The target is a Pseudomonas protein containing a cro/C1-type helix-turn-helix domain. The site bound by the modelled antibody Fv is largely helical, with adjoining loops, and mixes charged and hydrophobic side chains.

Target sequence: MKKKSTSKKHRPFNALREARNKLGLSQLELAIEFDVARTTIITAEKTSPRPWMTIACLGLGSLMFVDQGVKTLSGERFSSLRERLGLTPGSLGSKLGFAESTIMTWERTSPPAWAHPAMIGLTVLSLVG

Starting Fv: VH: EVQLVESGGGLIQPGGSLRLSCAASGFTSSSVAESWVRQAPGKGLEWVSVIYSKDIINYADSVKGRFTISRDNSKNTLYLQMSSLRAEDTAVYYCARKLYREGFYWGQGTMVTVSS VL: DIQMTQSPFTLSASVGDRVTITCRASQSIGDDLNWYQQKPGKAPKLLIYAADRLASGVPSRFSGSESGTDFTLTISSLQPEDFATYYCQQLYSYSYTFGQGTKVEIK

Predicted complex (target, then binder):
Amino acid sequence: MKKKSTSKKHRPFNALREARNKLGLSQLELAIEFDVARTTIITAEKTSPRPWMTIACLGLGSLMFVDQGVKTLSGERFSSLRERLGLTPGSLGSKLGFAESTIMTWERTSPPAWAHPAMIGLTVLSLVG
Amino acid sequence: EVQLVESGGGLIQPGGSLRLSCAASGFTSSSVAESWVRQAPGKGLEWVSVIYSKDIINYADSVKGRFTISRDNSKNTLYLQMSSLRAEDTAVYYCARKLYREGFYWGQGTMVTVSS
Amino acid sequence: DIQMTQSPFTLSASVGDRVTITCRASQSIGDDLNWYQQKPGKAPKLLIYAADRLASGVPSRFSGSESGTDFTLTISSLQPEDFATYYCQQLYSYSYTFGQGTKVEIK
């Protein structure tokens, strides 16, 4: 009989899991902040995160550093933030992982709740770049 | 310095009602979640209720329908309204606040005794 | 509800001993598990979050690990201040349920 036991099992690297754990959040808690199903977070951590997810974690960290909450943006506010970043709907879509038409639809209606921290995350990235 | 102070505990008869308060001070970060956790004398910790940053609320099955969690952000205070109290609700009640990066902060607890 | 089964319930040890405490979840919970220390008459204190991450200010003799649904808290060399009761807690569901606790006593 071969004993084959490692004293620790290590999860494969996943950028969303690392970003979430740096925030100190459970998968459920992150899903609540982003207003997505918990299964969205679980699936992304088992496979690979979508571009908006890690960007939104960066923005969430910035919001929490200045003691501000996540707010659902109006379509007008979302469009204004995109314009301040110097981005077209097409280039914003590329950065977040969505089609141009999806961005334009959000600007006419409203974006998902996670778009707020995502736009903050893009702002942080523009300041360091 | 951060501080959570529970109040409102005491002796109450079965079937009675009681409202616990948890006043928070010195917190500079937004809360991820605010919770009530209880501990019967000589027993372990039992989660009672949680309210998340988006006002999503849940309760332990043992208190569902009898207890109501709420908060007043203008007073930085968490509440637990307890009704239809039973002997098995006798415990020290802690409030706890989870912050980003910092985990749970706990109050000192307030004792609730449900006895005839 | 997710059940967290802790073992042992009581553990006798001497200063300097390596102490291992186990918590088993009734289903997969990812890394959504915390460990707490509670001394008599005091509120619990966070030791480990996300199964294996050390909380700020916690001595490095404390560590956490996981294998499937089994989670382990280890104290590599027990100190006098470590005699306490230890709890695991899952944060995977909307119910932040605790294990039953493990009391670490002086041998």

No laboratory measurement is involved; every structure and every effect comes from computational prediction. Antibody residues carry the prefix HC (heavy chain) or LC (light chain) and are numbered sequentially along each chain. Unprefixed residues belong to the target. Each mutant is made from and compared with the baseline, the best design up to that point, initially the starting Fv.

With HC Ser29Gly in CDR-H1 and HC Tyr52Val in CDR-H2, predicted affinity is lower. HC Tyr52 rests against Glu29 and Ile32, whereas valine reaches only Ile32. Position HC 29 makes only marginal contact before and after, although the backbone hydrogen bond of HC Ser30 moves from Asp67 to Met64. Reduced hydrophobic coverage or a looser loop could be responsible, and neither edit is kept.

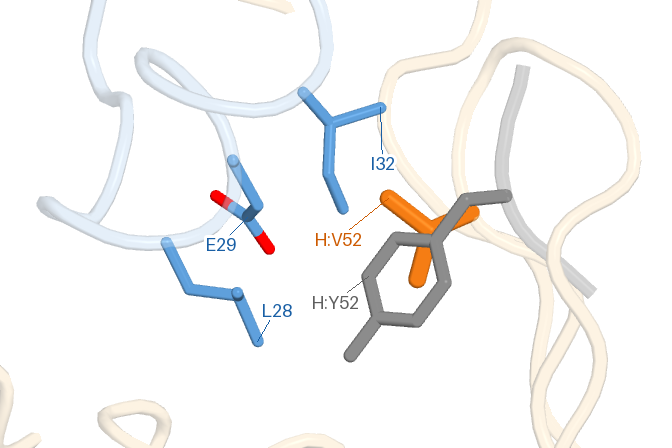
HC Tyr52Val beside Leu28, Glu29 and Ile32, with the old side chain gray, the new one orange and target residues blue. Each close-up shows one of several predicted models, with close polar atoms joined by dashes; some don't hold up in repeat predictions, and the text doesn't count them.

Combining HC Ser30Gly with HC Ser53Leu (CDR-H2) is predicted to diminish binding. Glycine keeps the backbone hydrogen bond to Asp67 but lacks the one made by the serine hydroxyl. Leucine replaces a hydrogen bond to Glu33 with nonpolar contact, and such bulk may suit a carboxylate poorly. The baseline stays.

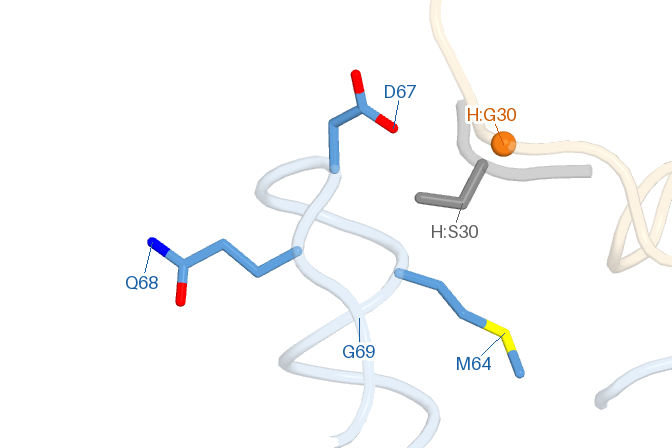
HC Ser30Gly with Met64, Asp67, Gln68 and Gly69.

The CDR-L3 edits LC Tyr92Arg and LC Tyr96Trp leave computed binding about the same. Arginine preserves the backbone hydrogen bond to Arg38 and the contact with Ile42, and it bonds to Gln27, but it also brings positive charge close to Arg38. Tryptophan gives up the tyrosine's hydrogen bond to Glu29. Gains and losses may cancel, and the pair is not adopted.

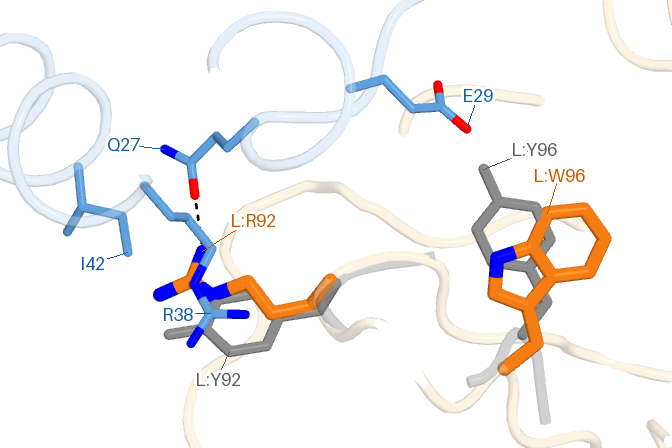
LC Tyr92Arg and LC Tyr96Trp with Gln27, Glu29, Arg38 and Ile42.

The mutant carrying HC Ser30His and HC Tyr100Ile (CDR-H3) is expected to enhance affinity. Where serine bonded to Asp67, histidine hydrogen-bonds to Glu33 and lies against both it and Gly69. Isoleucine gives up the tyrosine's contacts with Leu25 and Glu33, retains Leu60 and Met64, and adds Leu23. The edits seem complementary, with histidine taking over the acid and isoleucine facing purely hydrophobic neighbours. This mutant becomes the baseline.

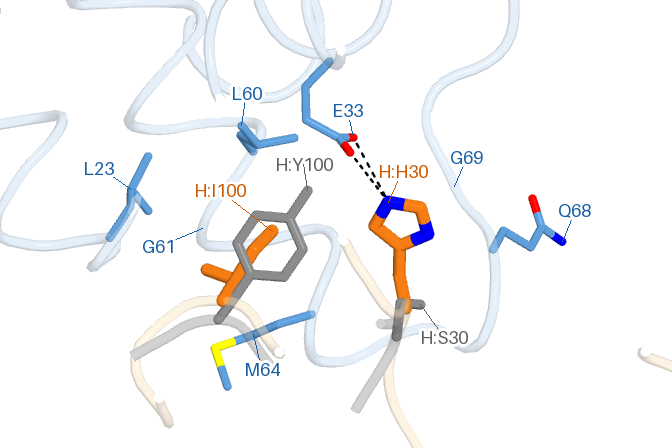
HC Ser30His and HC Tyr100Ile with Leu23, Glu33, Leu60, Met64 and Gly69.

Computed binding goes down sharply with HC Lys98Ile (CDR-H3) and LC Asp32Glu (CDR-L1). The lysine forms a salt bridge with Glu29 and a hydrogen bond to the Gly24 backbone, and isoleucine can supply neither. Glutamate reproduces the aspartate's contacts with Arg20, Ser26 and Gln27, so the lysine is the likelier source of the loss. Elsewhere, HC His30 releases Glu33, HC Ile100 leaves Leu60, and LC Leu91 loses its backbone bond to Ser26. Both edits are discarded.

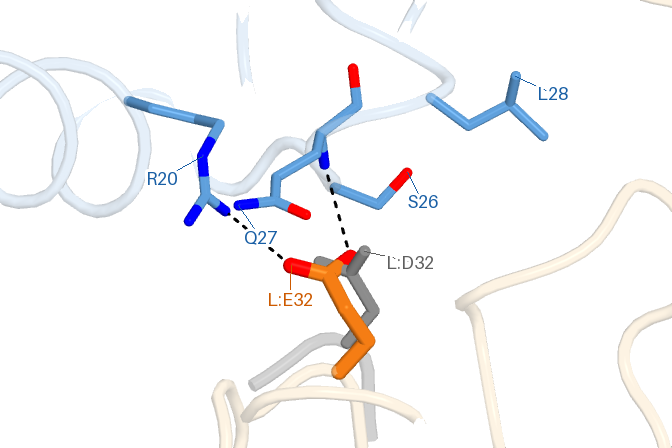
LC Asp32Glu with Arg20, Ser26, Gln27 and Leu28.

For HC Tyr52Asp together with LC Asp31Ile (CDR-L1), predicted affinity is much lower. LC Asp31 pairs with Arg17 and Arg20 and hydrogen-bonds to Asn21, while isoleucine merely leans on Arg11 and Arg17. The new HC Asp52 scarcely reaches Ile32, which the tyrosine covered. Removing an acid from a basic patch and placing one beside a hydrophobic residue could both be costly. The HC His30–Glu33 and HC Ile100–Leu60 contacts again disappear, and the baseline stands.

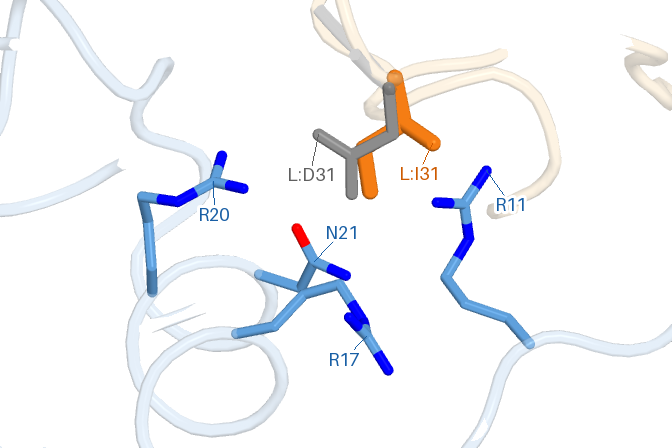
LC Asp31Ile with Arg11, Arg17, Arg20 and Asn21.

HC Ile56Arg (CDR-H2) and the framework edit LC Tyr49Phe have little effect on predicted affinity. Arginine abandons the isoleucine's contact with Ile32 and finds no stable partner. Phenylalanine sits on Gly24 as tyrosine did. Neither the HC Ile56 contact nor the hydroxyl appears essential, and the edits are not retained.

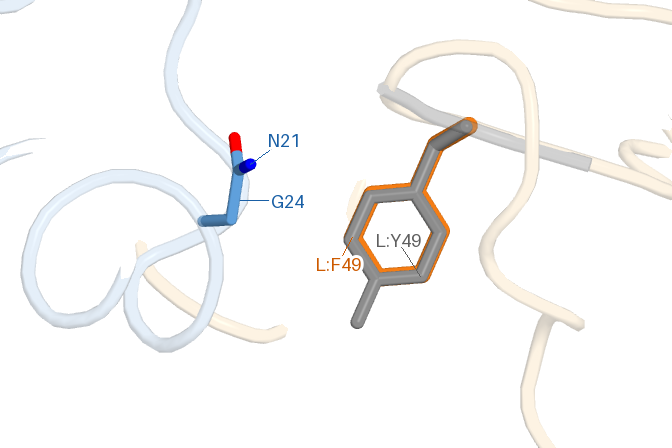
LC Tyr49Phe with Asn21 and Gly24.

Pairing HC Ser29Phe with the reversion HC His30Ser is expected to reduce affinity. Phenylalanine extends the contact at position HC 29 from Met64 to Phe65. The restored serine offers only a backbone hydrogen bond to Asp67 in place of the histidine's hold on Glu33 and Gly69. This suggests that histidine contributed to the earlier gain, though the accompanying edit prevents a clean test. The baseline keeps HC Ser29 and HC His30.

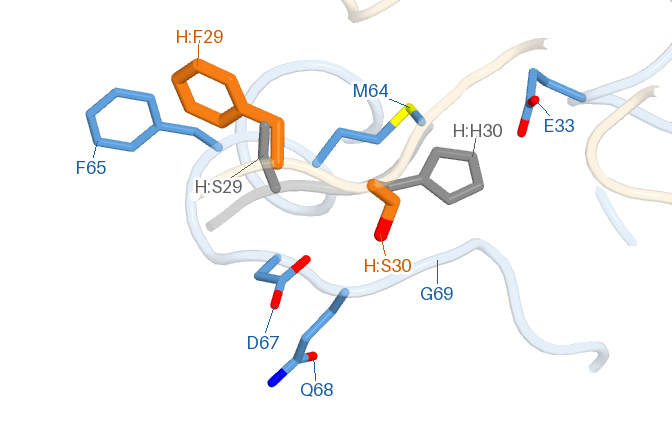
HC His30Ser and HC Ser29Phe with Glu33, Met64, Phe65, Asp67 and Gly69.

Computed binding holds steady with HC Ser29Ala and HC Ile100Phe. Alanine touches Asp67 rather than Met64. Phenylalanine stays on Leu60 and Met64 and exchanges Leu23 for Leu25, so this hydrophobic patch seems to accept an aromatic ring as readily as a branched chain. Neither edit is carried forward.

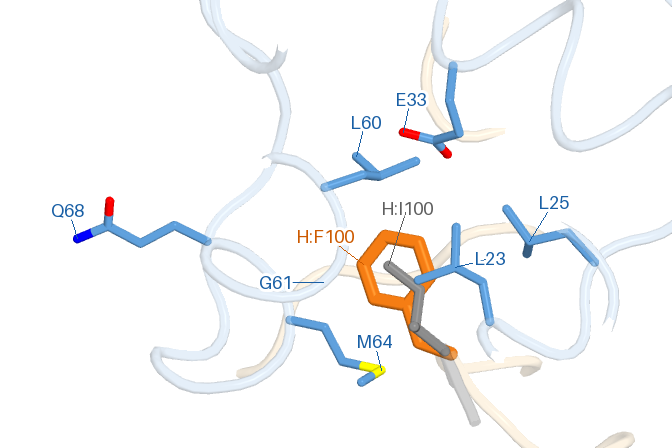
HC Ile100Phe with Leu23, Leu25, Leu60 and Met64.

With LC Tyr49Lys and LC Asp52Arg (CDR-L2), predicted affinity is essentially unchanged. Lysine loses the ring's contact with Gly24, while arginine reaches His10 with a hydrogen bond from a position that had no persistent partner. These changes may be minor or may offset each other, and the baseline remains.

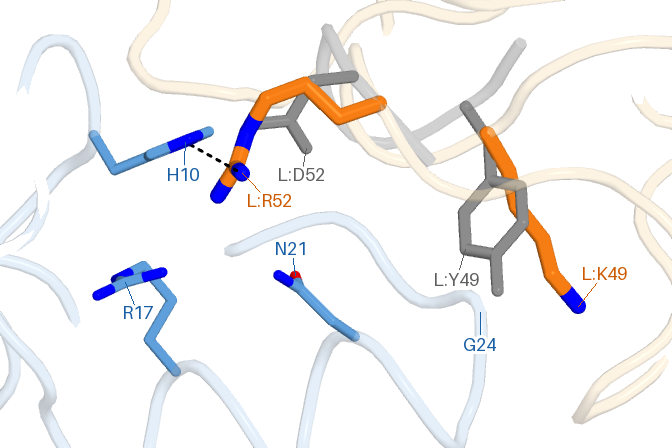
LC Asp52Arg and LC Tyr49Lys with His10, Arg17, Asn21 and Gly24.

HC Ile56Gly combined with LC Tyr96Phe is predicted to diminish binding greatly. Glycine removes the contact with Ile32, and phenylalanine lacks the hydroxyl that bonds to Glu29. Yet both interactions were lost in earlier mutants with little consequence, so they do not by themselves explain the drop. Glycine may loosen CDR-H2, or the losses may compound. HC His30 and HC Ile100 once more part from Glu33 and Leu60, and the mutant is set aside.

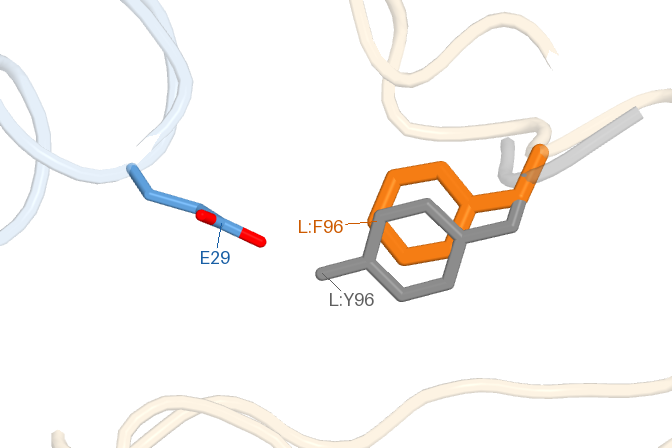
LC Tyr96Phe beside Glu29.

The edits HC Lys54Asn (CDR-H2) and HC Arg101Tyr (CDR-H3) make no clear difference to computed binding. Asparagine keeps the lysine's contact with Ile32 but not with Glu33. Tyrosine touches Lys22 instead of Met64, stays against Leu23 and preserves the main-chain hydrogen bond to it. That bond needs no particular side chain, which may explain the tolerance. The baseline is unchanged.

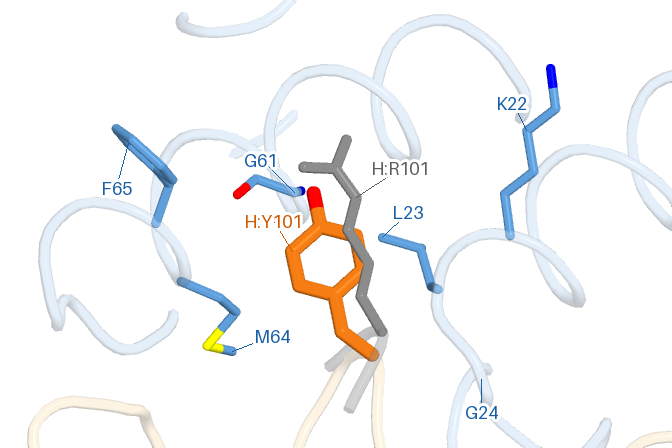
HC Arg101Tyr with Lys22, Leu23 and Met64.

HC Tyr52Ile with HC Ser53Gly is expected to leave affinity much as it is. Isoleucine covers Ile32 as tyrosine did and also reaches Glu29, which valine failed to do. Glycine forfeits the hydrogen bond to Glu33, suggesting that this bond is dispensable here and that leucine's bulk may have mattered more in the earlier mutant. The pair is not kept.

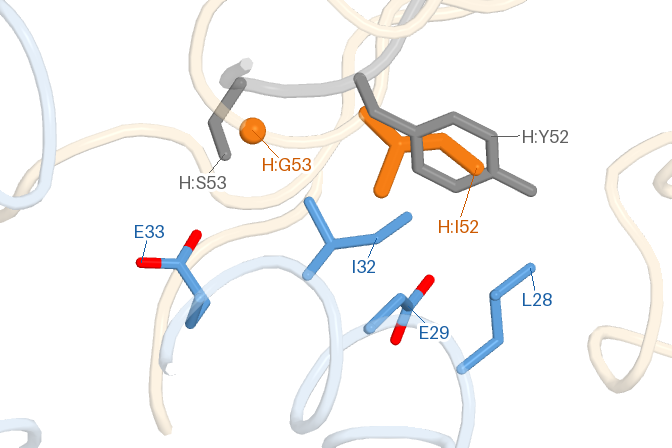
HC Tyr52Ile and HC Ser53Gly with Leu28, Glu29, Ile32 and Glu33.

When HC Lys54Asn is joined by LC Asp32Asn, computed binding goes up. HC Asn54 again touches Ile32 without Glu33. LC Asn32 gives up the salt bridge to Arg20 but keeps the contacts with Ser26 and Gln27, including the hydrogen bond to the Gln27 backbone. It adds a bond to the Gln27 side chain, plausibly because an amide can donate as well as accept. HC Arg101 also gains a hydrogen bond to the Gly61 backbone. HC Lys54Asn brought no gain with its previous partner, which points toward the LC edit without isolating it. Both enter the baseline.

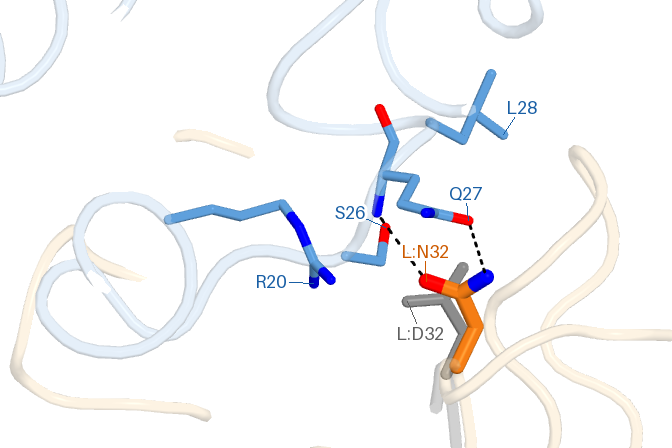
LC Asp32Asn with Arg20, Ser26, Gln27 and Leu28.

Adding HC Ser29Phe and LC Gly30Asn (CDR-L1) leaves predicted affinity about level. Phenylalanine only grazes Met64, from a position with no lasting contact in this baseline. Where glycine brushed Arg11, asparagine bonds to it through the backbone and also hydrogen-bonds to Gln27. The loss of the HC Arg101–Gly61 bond may offset these additions, and neither edit is adopted.

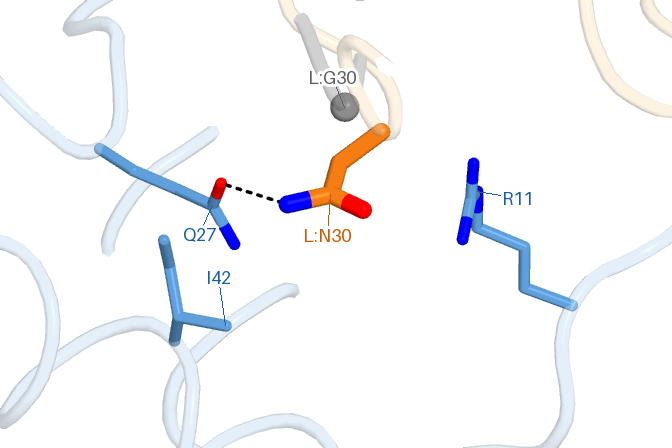
LC Gly30Asn with Arg11, Gln27 and Ile42.

The best design overall therefore carries HC Ser30His, HC Lys54Asn, HC Tyr100Ile and LC Asp32Asn. Its predicted affinity is higher than that of the starting Fv, and its interface is modelled with confidence.

Final Fv: VH: EVQLVESGGGLIQPGGSLRLSCAASGFTSHSVAESWVRQAPGKGLEWVSVIYSNDIINYADSVKGRFTISRDNSKNTLYLQMSSLRAEDTAVYYCARKLIREGFYWGQGTMVTVSS VL: DIQMTQSPFTLSASVGDRVTITCRASQSIGDNLNWYQQKPGKAPKLLIYAADRLASGVPSRFSGSESGTDFTLTISSLQPEDFATYYCQQLYSYSYTFGQGTKVEIK

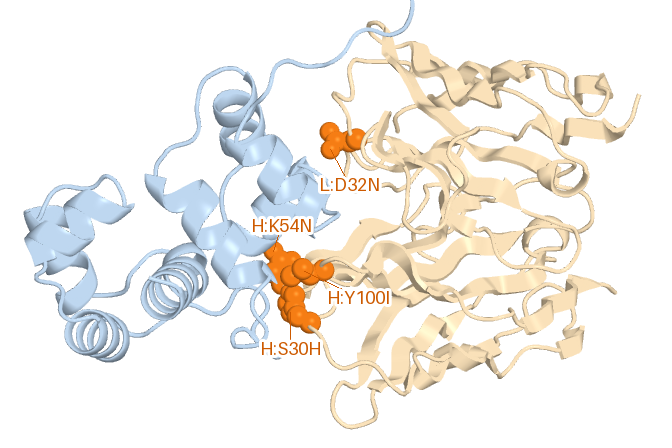
The final complex, with the target pale blue, the binder pale orange and side chains that differ from the start as orange spheres.

Although all edits were made in pairs, the predictions favor a consistent pattern for this target. Its acidic residues call for charged or polar partners: lysine at HC 98 and tyrosine at LC 96 for Glu29, and histidine at HC 30 for Glu33. The basic patch of Arg17 and Arg20 suits aspartate at LC 31, while the adjacent LC 32 does well with a neutral amide facing Gln27. Hydrophobic side chains are favored at HC 100 (isoleucine or phenylalanine) against the patch around Leu60, and at HC 52 (tyrosine or isoleucine) against Ile32. Backbone hydrogen bonds from HC 101 to Leu23 and from LC 92 to Arg38 persist through side-chain changes, and HC 29 and LC 49 appear permissive.

The predictions argue most strongly against mutants that replace HC Lys98 or LC Asp31 with a hydrophobic residue, place an acid at HC 52, or combine glycine at HC 56 with phenylalanine at LC 96. Valine at HC 52, leucine at HC 53 and glycine or serine at HC 30 also appear in mutants with lower predicted affinity. All the largest computed losses involve HC His30 leaving Glu33 and HC Ile100 leaving Leu60, so the favored designs keep both contacts in place.